The target is the HTH La-type RNA-binding domain of La protein 2 from Arabidopsis thaliana.

Target sequence: SSFNEETAKKLLTQVEFYFSDSNLPTDGFLNREVTKSKDGLVSLPLVCSFSRMRNLLGLGNINREDIPPRIVEEVANLLRTSDFLKVSNNGQRIGRGTKLSKPE

Starting antibody Fv, numbered sequentially along each chain: VH: QVQLVQSGAEVKKPGASVKVSCKAFGYNFTRSSLHWVRQAPGQGLEWVGWIFPGDNDKNYAQKFQGRVTMTRDTSISTAYMELSRLRSDDTAVYYCARAITSTGSLDIWGQGTMVTVSS VL: DIQMTQSPSSVSASVGDRVTIACRASESVSKRFNWYQQRPGKAPQLLIYAADFLQSGVPSRFSGSGSGTDFTLTINSLQPEDFATYYCQQVWDEHHTFGGGTKLEIK

Predicted starting complex, target first:
């Protein structure tokens, strides 16, 4: 990853929070995207386009389709270091590695 | 269960400052942005700004730059908005509201705090 | 800042009517766009987000449409509890802005 250590930590923590037991049930938009997906993984460019993610990535006002592919690839590689998240083989989708099977 | 509870009504004189509090319950205070929106009597909604309590990042509407300060105390899950050099046209109900983490839409609102500025 | 222009500023309609409220942004906001309902004396409540997604608990008679600069809120079969003021909001830009509001009066 080309992110500095501080930014890398913030990005990783933020995406883990999106899919966490404490957040996913309360974010109706993201929950719907997860539910529509056969394997529960959602577009990583979509997640990168969330307000907080755009801020952390320095992207400004941008739609998911305009996010530079190199940035998506770098985020995917960072997220692969998580023992909680699952990244698709091509790096284009992201979600939980396990279902909401454990009460927290 | 998820709710925002604001401090009570304030009456101030022109030139004074006011500090409104907003206490969060039932969600992760440090992981969602919290917005302030005001509404003058008989008027529409006006966005004042947001704070992200986790890292204290902020953004204020240009109209309020230099007069508004947004702060928080994460140990008690409470956000504050302070507005200085008050004038009569600052008379309004001030709302805090939580943004949905994905879309930024304001899904939970506080009850509002009436601030009246009169001489 | 992106200006949000709502029309009409007020509308009178009867129970059972179909009402359409428009909102125009001064530049494209994609689908980063919300509708809020505010009943007299109450805080606003989120009605529709991402232009066309209903918030939990919102009746299906409400719908939103649009992308870019032109957005509409439609209420099918107006009910007495729909008496309220409706506000649009863009969240595309860092400085979020609201429309001026549309007051819906039931007659």
């Amino acid at each position: 990853s080309s992110f500095n250590e501080e930014t890398a930590k913030k990005l990783l923590t933020q995406v883990e929070f999106y899919f966490s037991d404490s957040n996913l049930p309360t974010d109706g938009f993201l929950n719907r995207e997860v539910t529509k997906s056969k394997d529960g993984l959602v577009s990583l460019p979509l997640v990168c386009s969330f307000s907080r993610m755009r801020n952390l990535l320095g992207l400004g006002n941008i739609n998911r389709e305009d996010i530079p592919p190199r940035i998506v690839e770098e985020v995917a590689n960072l997220l692969r270091t998580s023992d909680f998240l699952k990244v698709s083989n091509n790096g284009q989708r992201i979600g939980r590695g396990t279902k909401l099977s454990k009460p927290e | 269960q998820v709710q925002l509870v604001q401090s009570g009504a304030e009456v101030k004189k022109p030139g004074a400052s006011v500090k409104v509090s907003c206490k969060a319950f039932g969600y992760n205070f440090t992981r969602s942005s919290l917005h302030w929106v005001r509404q003058a009597p008989g008027q529409g909604l006006e966005w004042v700004g947001w704070i992200f309590p986790g890292d204290n990042d902020k953004n204020y509407a240009q109209k309020f730059q230099g007069r508004v300060t947004m702060t928080r105390d994460t140990s008690i899950s409470t956000a504050y908005m302070e507005l200085s050099r008050l004038r009569s046209d600052d008379t309004a109900v001030y709302y805090c509201a939580r943004a949905i983490t994905s879309t930024g839409s304001l899904d939970i609102w506080g009850q509002g705090t009436m601030v009246t500025v009169s001489s | 800042d992106i200006q949000m222009t709502q029309s009409p500023s007020s509308v009178s309609a009867s129970v059972g009517d179909r009402v359409t409220i428009a909102c125009r942004a001064s530049e494209s906001v994609s689908k980063r766009f919300n509708w809020y309902q505010q009943r007299p004396g109450k805080a606003p409540q989120l009605l529709i987000y991402a232009a066309d997604f209903l918030q939990s608990g919102v009746p299906s008679r409400f719908s939103g449409s649009g992308s870019g600069t032109d957005f509409t809120l439609t209420i099918n079969s107006l009910q007495p509890e729909d008496f309220a003021t409706y506000y649009c909001q863009q969240v595309w830009d860092e400085h979020h802005t609201f429309g001026g509001g549309t007051k819906l009066e039931i007659k």

All structures and binding changes here are computed predictions, not laboratory measurements.

## Design 1

The replacements are D to Q at heavy-chain position 55 and R to T at light-chain position 32. The aspartate forms a salt bridge with target R52, while the arginine hydrogen-bonds to target S49 near the like-charged R54.

The design ranks about level with the start, which remains the incumbent. The glutamine hydrogen-bonds to target R52 and touches K10, but the threonine has no stable contact. A new salt bridge between heavy-chain D57 and target K10 may offset the losses.

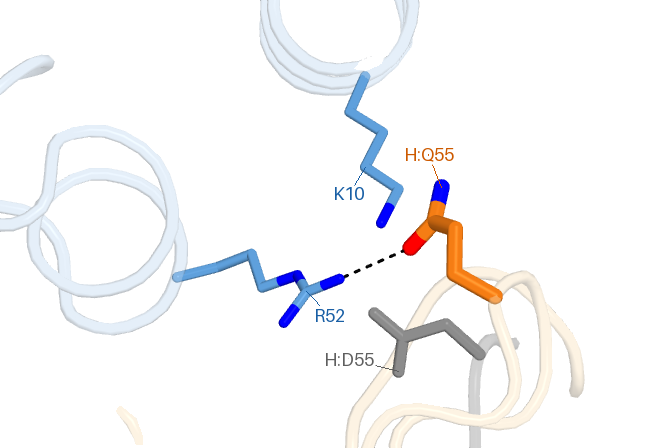
D to Q at heavy-chain position 55, with the old side chain gray, the new one orange, and target K10 and R52 blue. Dashes in these pictures mark polar contacts in a single prediction; some don't hold up in repeat predictions, and the text doesn't count them.

## Design 2

The heavy chain takes N to F at position 28 and T to H at position 103. The old residues rest against target F17 and F29, respectively.

Predicted affinity is essentially unchanged, and neither replacement is kept. The phenylalanine meets target S22 instead of F17, and the histidine only grazes target S51. Neither ring engages the target's aromatic residues, which may explain the lack of gain.

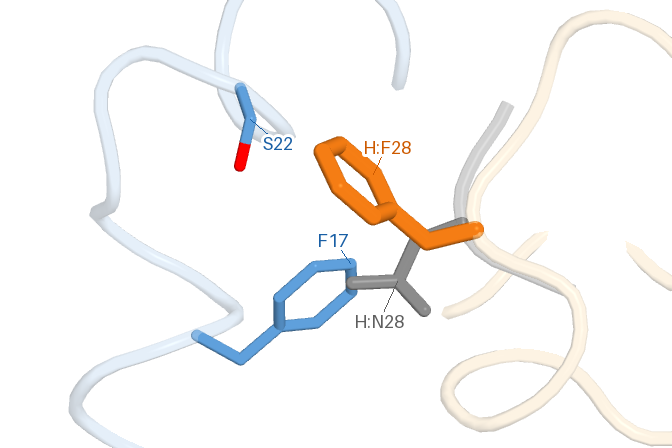
N to F at heavy-chain position 28, beside target F17 and S22.

## Design 3

S to F at heavy-chain position 102 accompanies D to T at light-chain position 93. The serine hydrogen-bonds to target D27 through both backbone and side chain and touches F50. The aspartate hydrogen-bonds to target N61.

This design scores below the incumbent. The phenylalanine contacts target D27, F29 and F50 and gains a backbone bond to S51, while the threonine merely touches target N61. The added contact apparently fails to repay the lost hydrogen bonds.

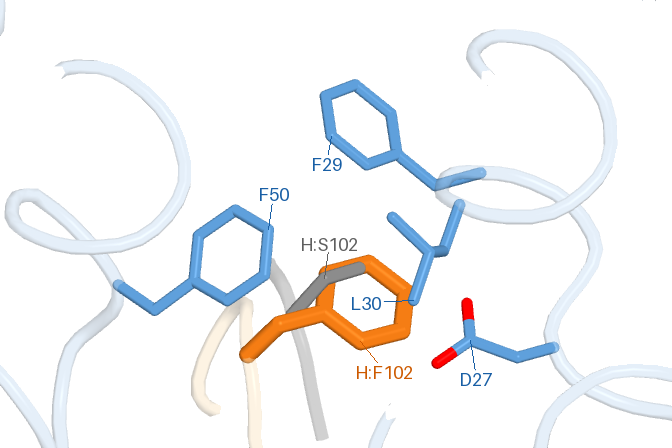
S to F at heavy-chain position 102, among target D27, F29, L30 and F50.

## Design 4

S to I at heavy-chain position 102 is paired with A to Y at light-chain position 50. The serine bonds to target D27, and the alanine lies against target F29.

The pair is predicted to diminish binding and is dropped. The isoleucine reaches target Y18, F29, L30 and F50 but loses the D27 bonds, and the tyrosine adds no new partner. Hydrophobic contact seems a poor substitute for the serine's polar anchoring.

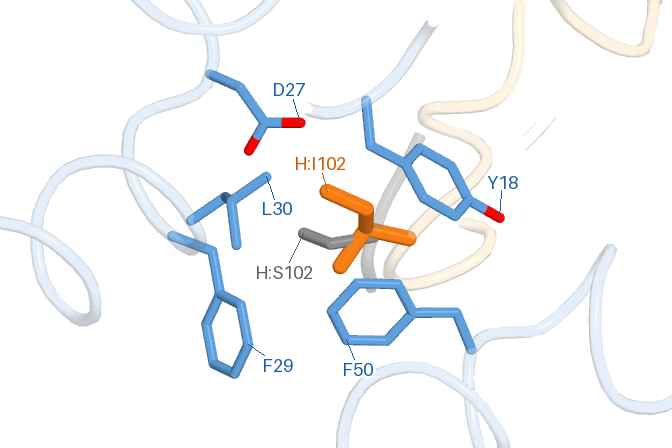
S to I at heavy-chain position 102, with target Y18, D27, F29, L30 and F50.

## Design 5

The replacements are D to G at heavy-chain position 55, the salt-bridge partner of target R52, and R to Q at light-chain position 32, which bonds to target S49.

Predicted affinity falls, so the incumbent stays. The glutamine hydrogen-bonds to target R54 instead, and the glycine only brushes target K10. Unlike the glutamine at position 55 in design 1, glycine offers target R52 nothing, a plausible cause of the decline.

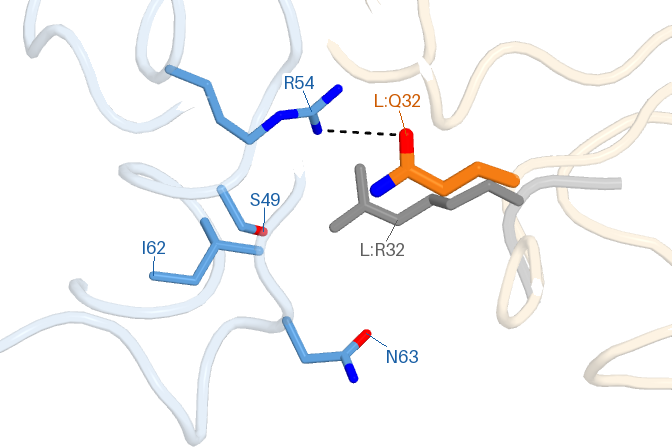
R to Q at light-chain position 32, near target S49, R54, I62 and N63.

## Design 6

The heavy chain takes R to F at position 31 and I to V at position 100. The arginine leans on target F17, and the isoleucine on target D27.

The design scores far above the incumbent and succeeds it. The phenylalanine lies along target helix residues T13, Q14 and F17, with a backbone hydrogen bond to Q14. The valine keeps the D27 contact, while heavy-chain D57 loses its salt bridge to target R52. The ring's broad fit probably helps, though neither replacement is tested alone.

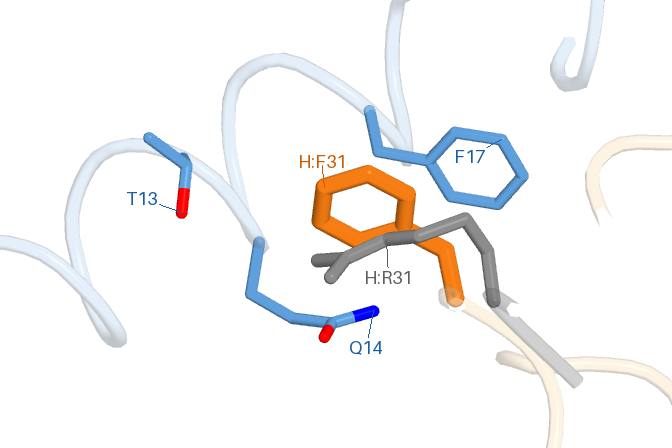
R to F at heavy-chain position 31, beside target T13, Q14 and F17.

## Design 7

S to H at heavy-chain position 32 comes with D to S at light-chain position 93. The original serine hardly reaches target F17, and the aspartate bonds to target N61.

The ranking holds about steady, and the incumbent stays. The histidine settles against target F17, but the N61 bond disappears, as does one between heavy-chain T101 and target N23. Gains and losses appear to cancel.

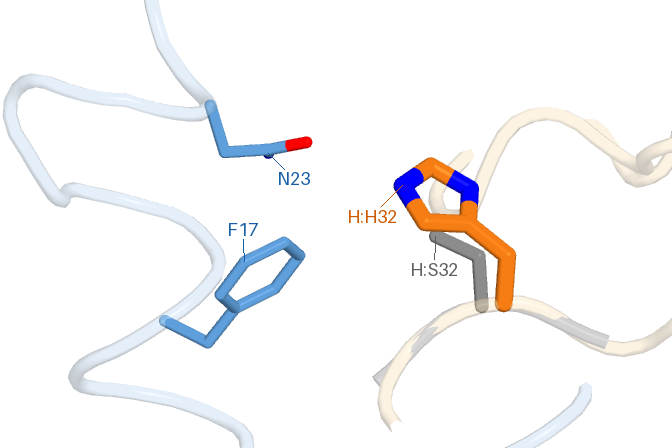
S to H at heavy-chain position 32, with target F17 and N23.

## Design 8

The heavy-chain replacements are F to L at position 31, F to Q at position 52 and V to L at position 100. The first site covers target T13, Q14 and F17, the second meets target R52, and the third meets target D27.

This is expected to be a far weaker binder and is set aside. Heavy-chain L31 retains only target F17, the glutamine scarcely reaches target R52, and heavy-chain L100 has no stable partner. Heavy-chain T101 also loses its bonds to target N23 and D27. Thinner packing across the three sites is the likely cost.

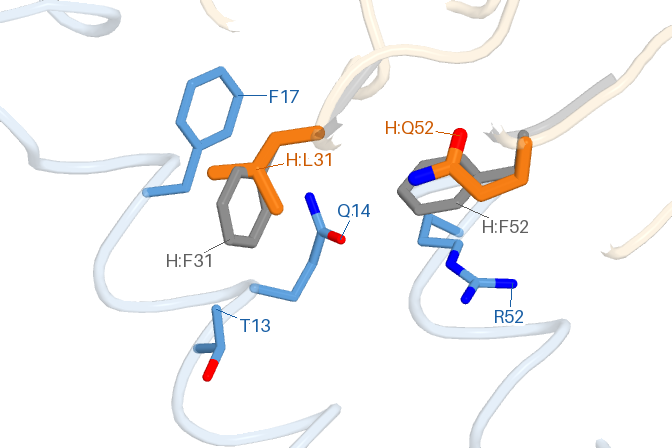
F to L at heavy-chain position 31 and F to Q at position 52, with target T13, Q14, F17 and R52.

## Design 9

T to Y at heavy-chain position 103 joins D to Y at light-chain position 93. The threonine touches target F29, and the aspartate bonds to target N61.

Predicted affinity falls steeply, and neither is kept. The heavy-chain tyrosine contacts target F29 and F50, while the light-chain one touches target N61 without bonding. Heavy-chain positions 28, 31 and 100 lose packing contacts, suggesting that the added bulk shifts the binder's seating.

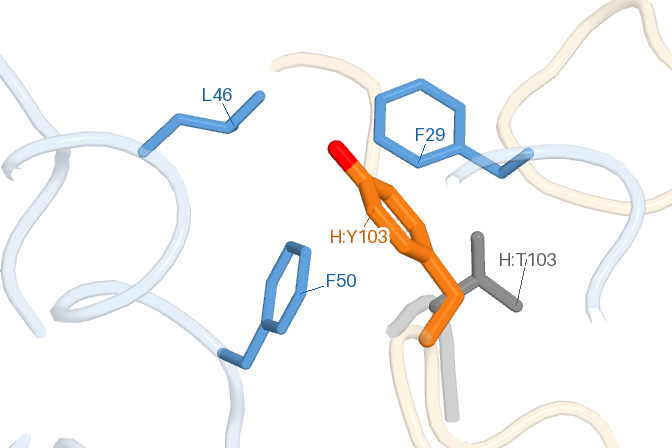
T to Y at heavy-chain position 103, near target F29, L46 and F50.

## Design 10

The heavy chain takes F to I at position 31 and T to P at position 101. The phenylalanine spans target T13, Q14 and F17. The threonine touches target F17 and Y18 and hydrogen-bonds to N23 and D27.

The design ranks worse than the incumbent. The isoleucine loses target T13 and the backbone bond to Q14, while the proline keeps only the aromatic contacts. Poorer coverage of the helix may be responsible, but the two effects are not separated.

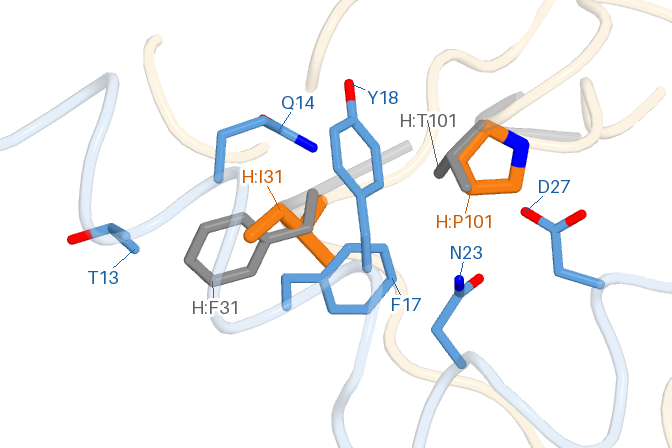
F to I at heavy-chain position 31 and T to P at position 101, with target T13, Q14, F17, Y18, N23 and D27.

## Design 11

S to I at heavy-chain position 102 is combined with F to N at light-chain position 53. The serine bonds to target D27 and touches F29 and F50, and the phenylalanine rests on target F29 and R32.

It scores far below the incumbent. The predicted pose is too uncertain for contacts to explain why, though the result agrees with the earlier replacements of this serine.

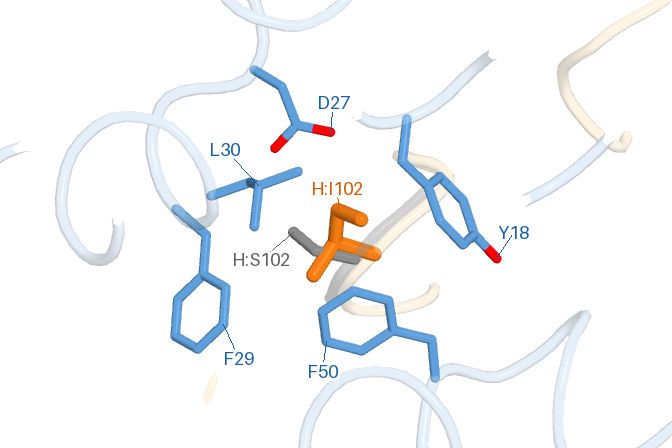
S to I at heavy-chain position 102, among target Y18, D27, F29, L30 and F50.

## Design 12

The heavy-chain replacements are T to N at position 101 and D to T at position 107. The old threonine contacts target F17 and Y18 and bonds to N23 and D27, whereas the aspartate just skims target T26.

Predicted affinity rises, making this the incumbent. The asparagine keeps only target Y18, and the new threonine has no lasting contact. The contacts do not explain the gain, but the hydrogen bonds from position 101 appear dispensable.

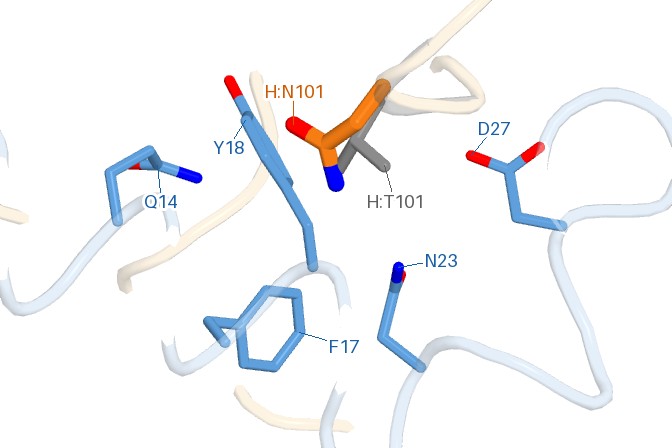
T to N at heavy-chain position 101, with target Q14, F17, Y18, N23 and D27.

## Design 13

T to L at heavy-chain position 103 comes with R to S at light-chain position 32 and D to Q at light-chain position 93. The old residues contact target F29, S49 and N61, respectively, the latter two through hydrogen bonds.

The combination is predicted to diminish binding greatly and is dropped. The leucine still meets target F29, the serine bonds to target R64 instead, and the glutamine touches target N61 without bonding. Heavy-chain F31 also loses hold of target Q14, so the disturbance may extend across the interface.

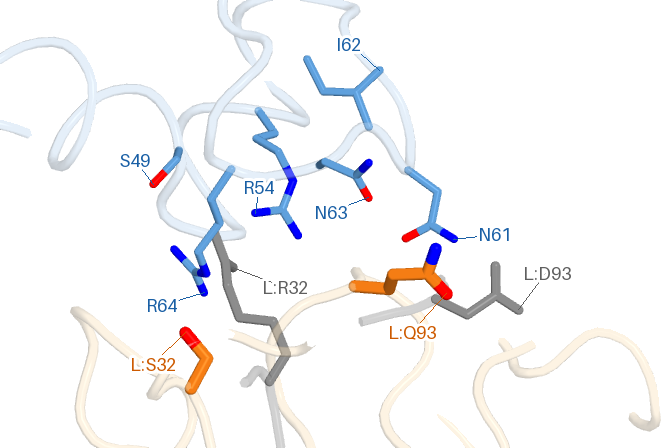
R to S at light-chain position 32 and D to Q at position 93, with target S49, R54 and N61 through R64.

## Design 14

The replacements are N to L at heavy-chain position 28, N to P at heavy-chain position 101 and F to M at light-chain position 53. The asparagines touch target F17 and Y18, respectively, and the phenylalanine lies on target F29 and R32.

The design ranks slightly better and becomes the incumbent. The leucine spans target F17 and S22, the proline spans target F17 and Y18, and the methionine keeps only target R32. More nonpolar contact around F17 may narrowly outweigh the losses. Proline's acceptance here also hints that position 31 is the liability in design 10.

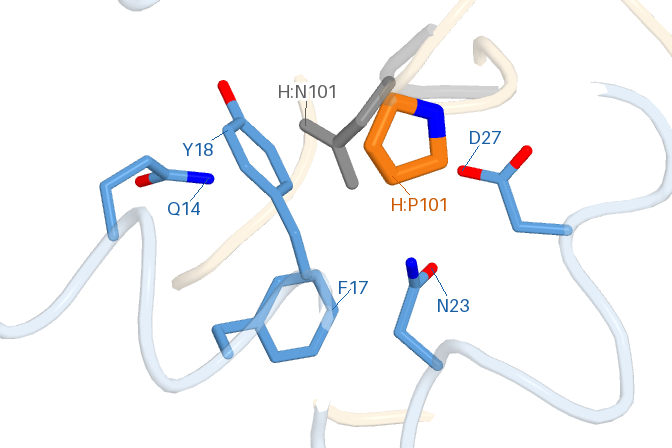
N to P at heavy-chain position 101, with target Q14, F17, Y18, N23 and D27.

## Design 15

The heavy chain takes F to E at position 52 and S to L at position 102. The phenylalanine lies against target R52, and the serine bonds to target D27 beside F29 and F50.

A much weaker binder is expected, and the incumbent stays. No reliable pose emerges, so whether the glutamate pairs with target R52 is unknown. Losing the serine is again a plausible cause.

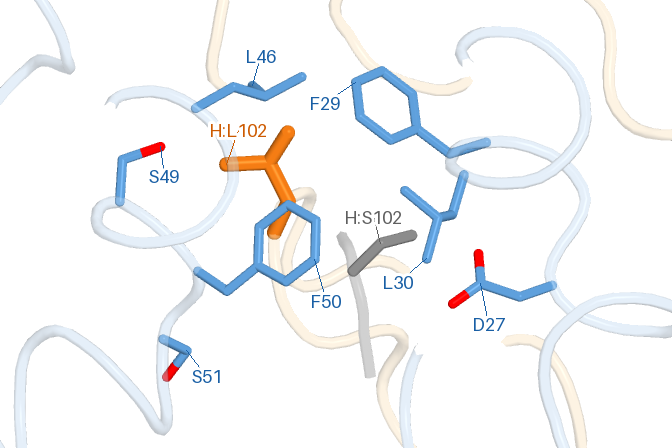
S to L at heavy-chain position 102, among target D27, F29, L30 and F50.

## Overall ranking

Design 14 ranks best, scoring far above the start with a confidently predicted interface. It carries heavy-chain L28, F31, V100, P101 and T107, plus light-chain M53.

Final sequence: VH: QVQLVQSGAEVKKPGASVKVSCKAFGYLFTFSSLHWVRQAPGQGLEWVGWIFPGDNDKNYAQKFQGRVTMTRDTSISTAYMELSRLRSDDTAVYYCARAVPSTGSLTIWGQGTMVTVSS VL: DIQMTQSPSSVSASVGDRVTIACRASESVSKRFNWYQQRPGKAPQLLIYAADMLQSGVPSRFSGSGSGTDFTLTINSLQPEDFATYYCQQVWDEHHTFGGGTKLEIK

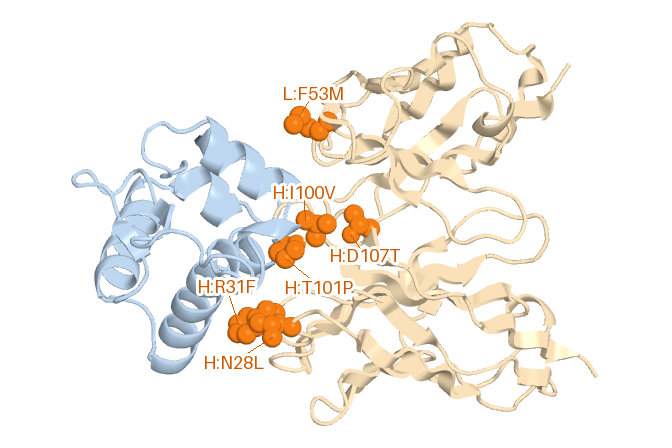
The final complex, with the target pale blue, the binder pale orange and side chains that differ from the start as orange spheres.

## What the target wants

The predictions favor nonpolar coverage of the target helix bearing T13, Q14, F17 and Y18. Phenylalanine suits heavy-chain position 31, flanked by leucine at 28 and proline at 101. They also favor a small hydrogen-bonding residue at heavy-chain position 102 to hold target D27, since every design replacing that serine with a bulky hydrophobic residue ranks worse.

Around this core, heavy-chain F52 and D55 meet target R52 with a ring and a polar partner, and heavy-chain T103 and light-chain Y49 cover target F29. Light-chain R32 bonds to target S49, while light-chain S30, W92 and D93 hold the target loop from N61 to N63.

Besides bulk at heavy-chain position 102, the predictions disfavor aliphatic residues at heavy-chain 31, loss of the ring at 52, glycine at 55, and tyrosine or leucine at 103. Threonine, tyrosine and glutamine at light-chain 93 also appear only in lower-ranked designs. Because replacements always come in combination, each of these preferences is an inference.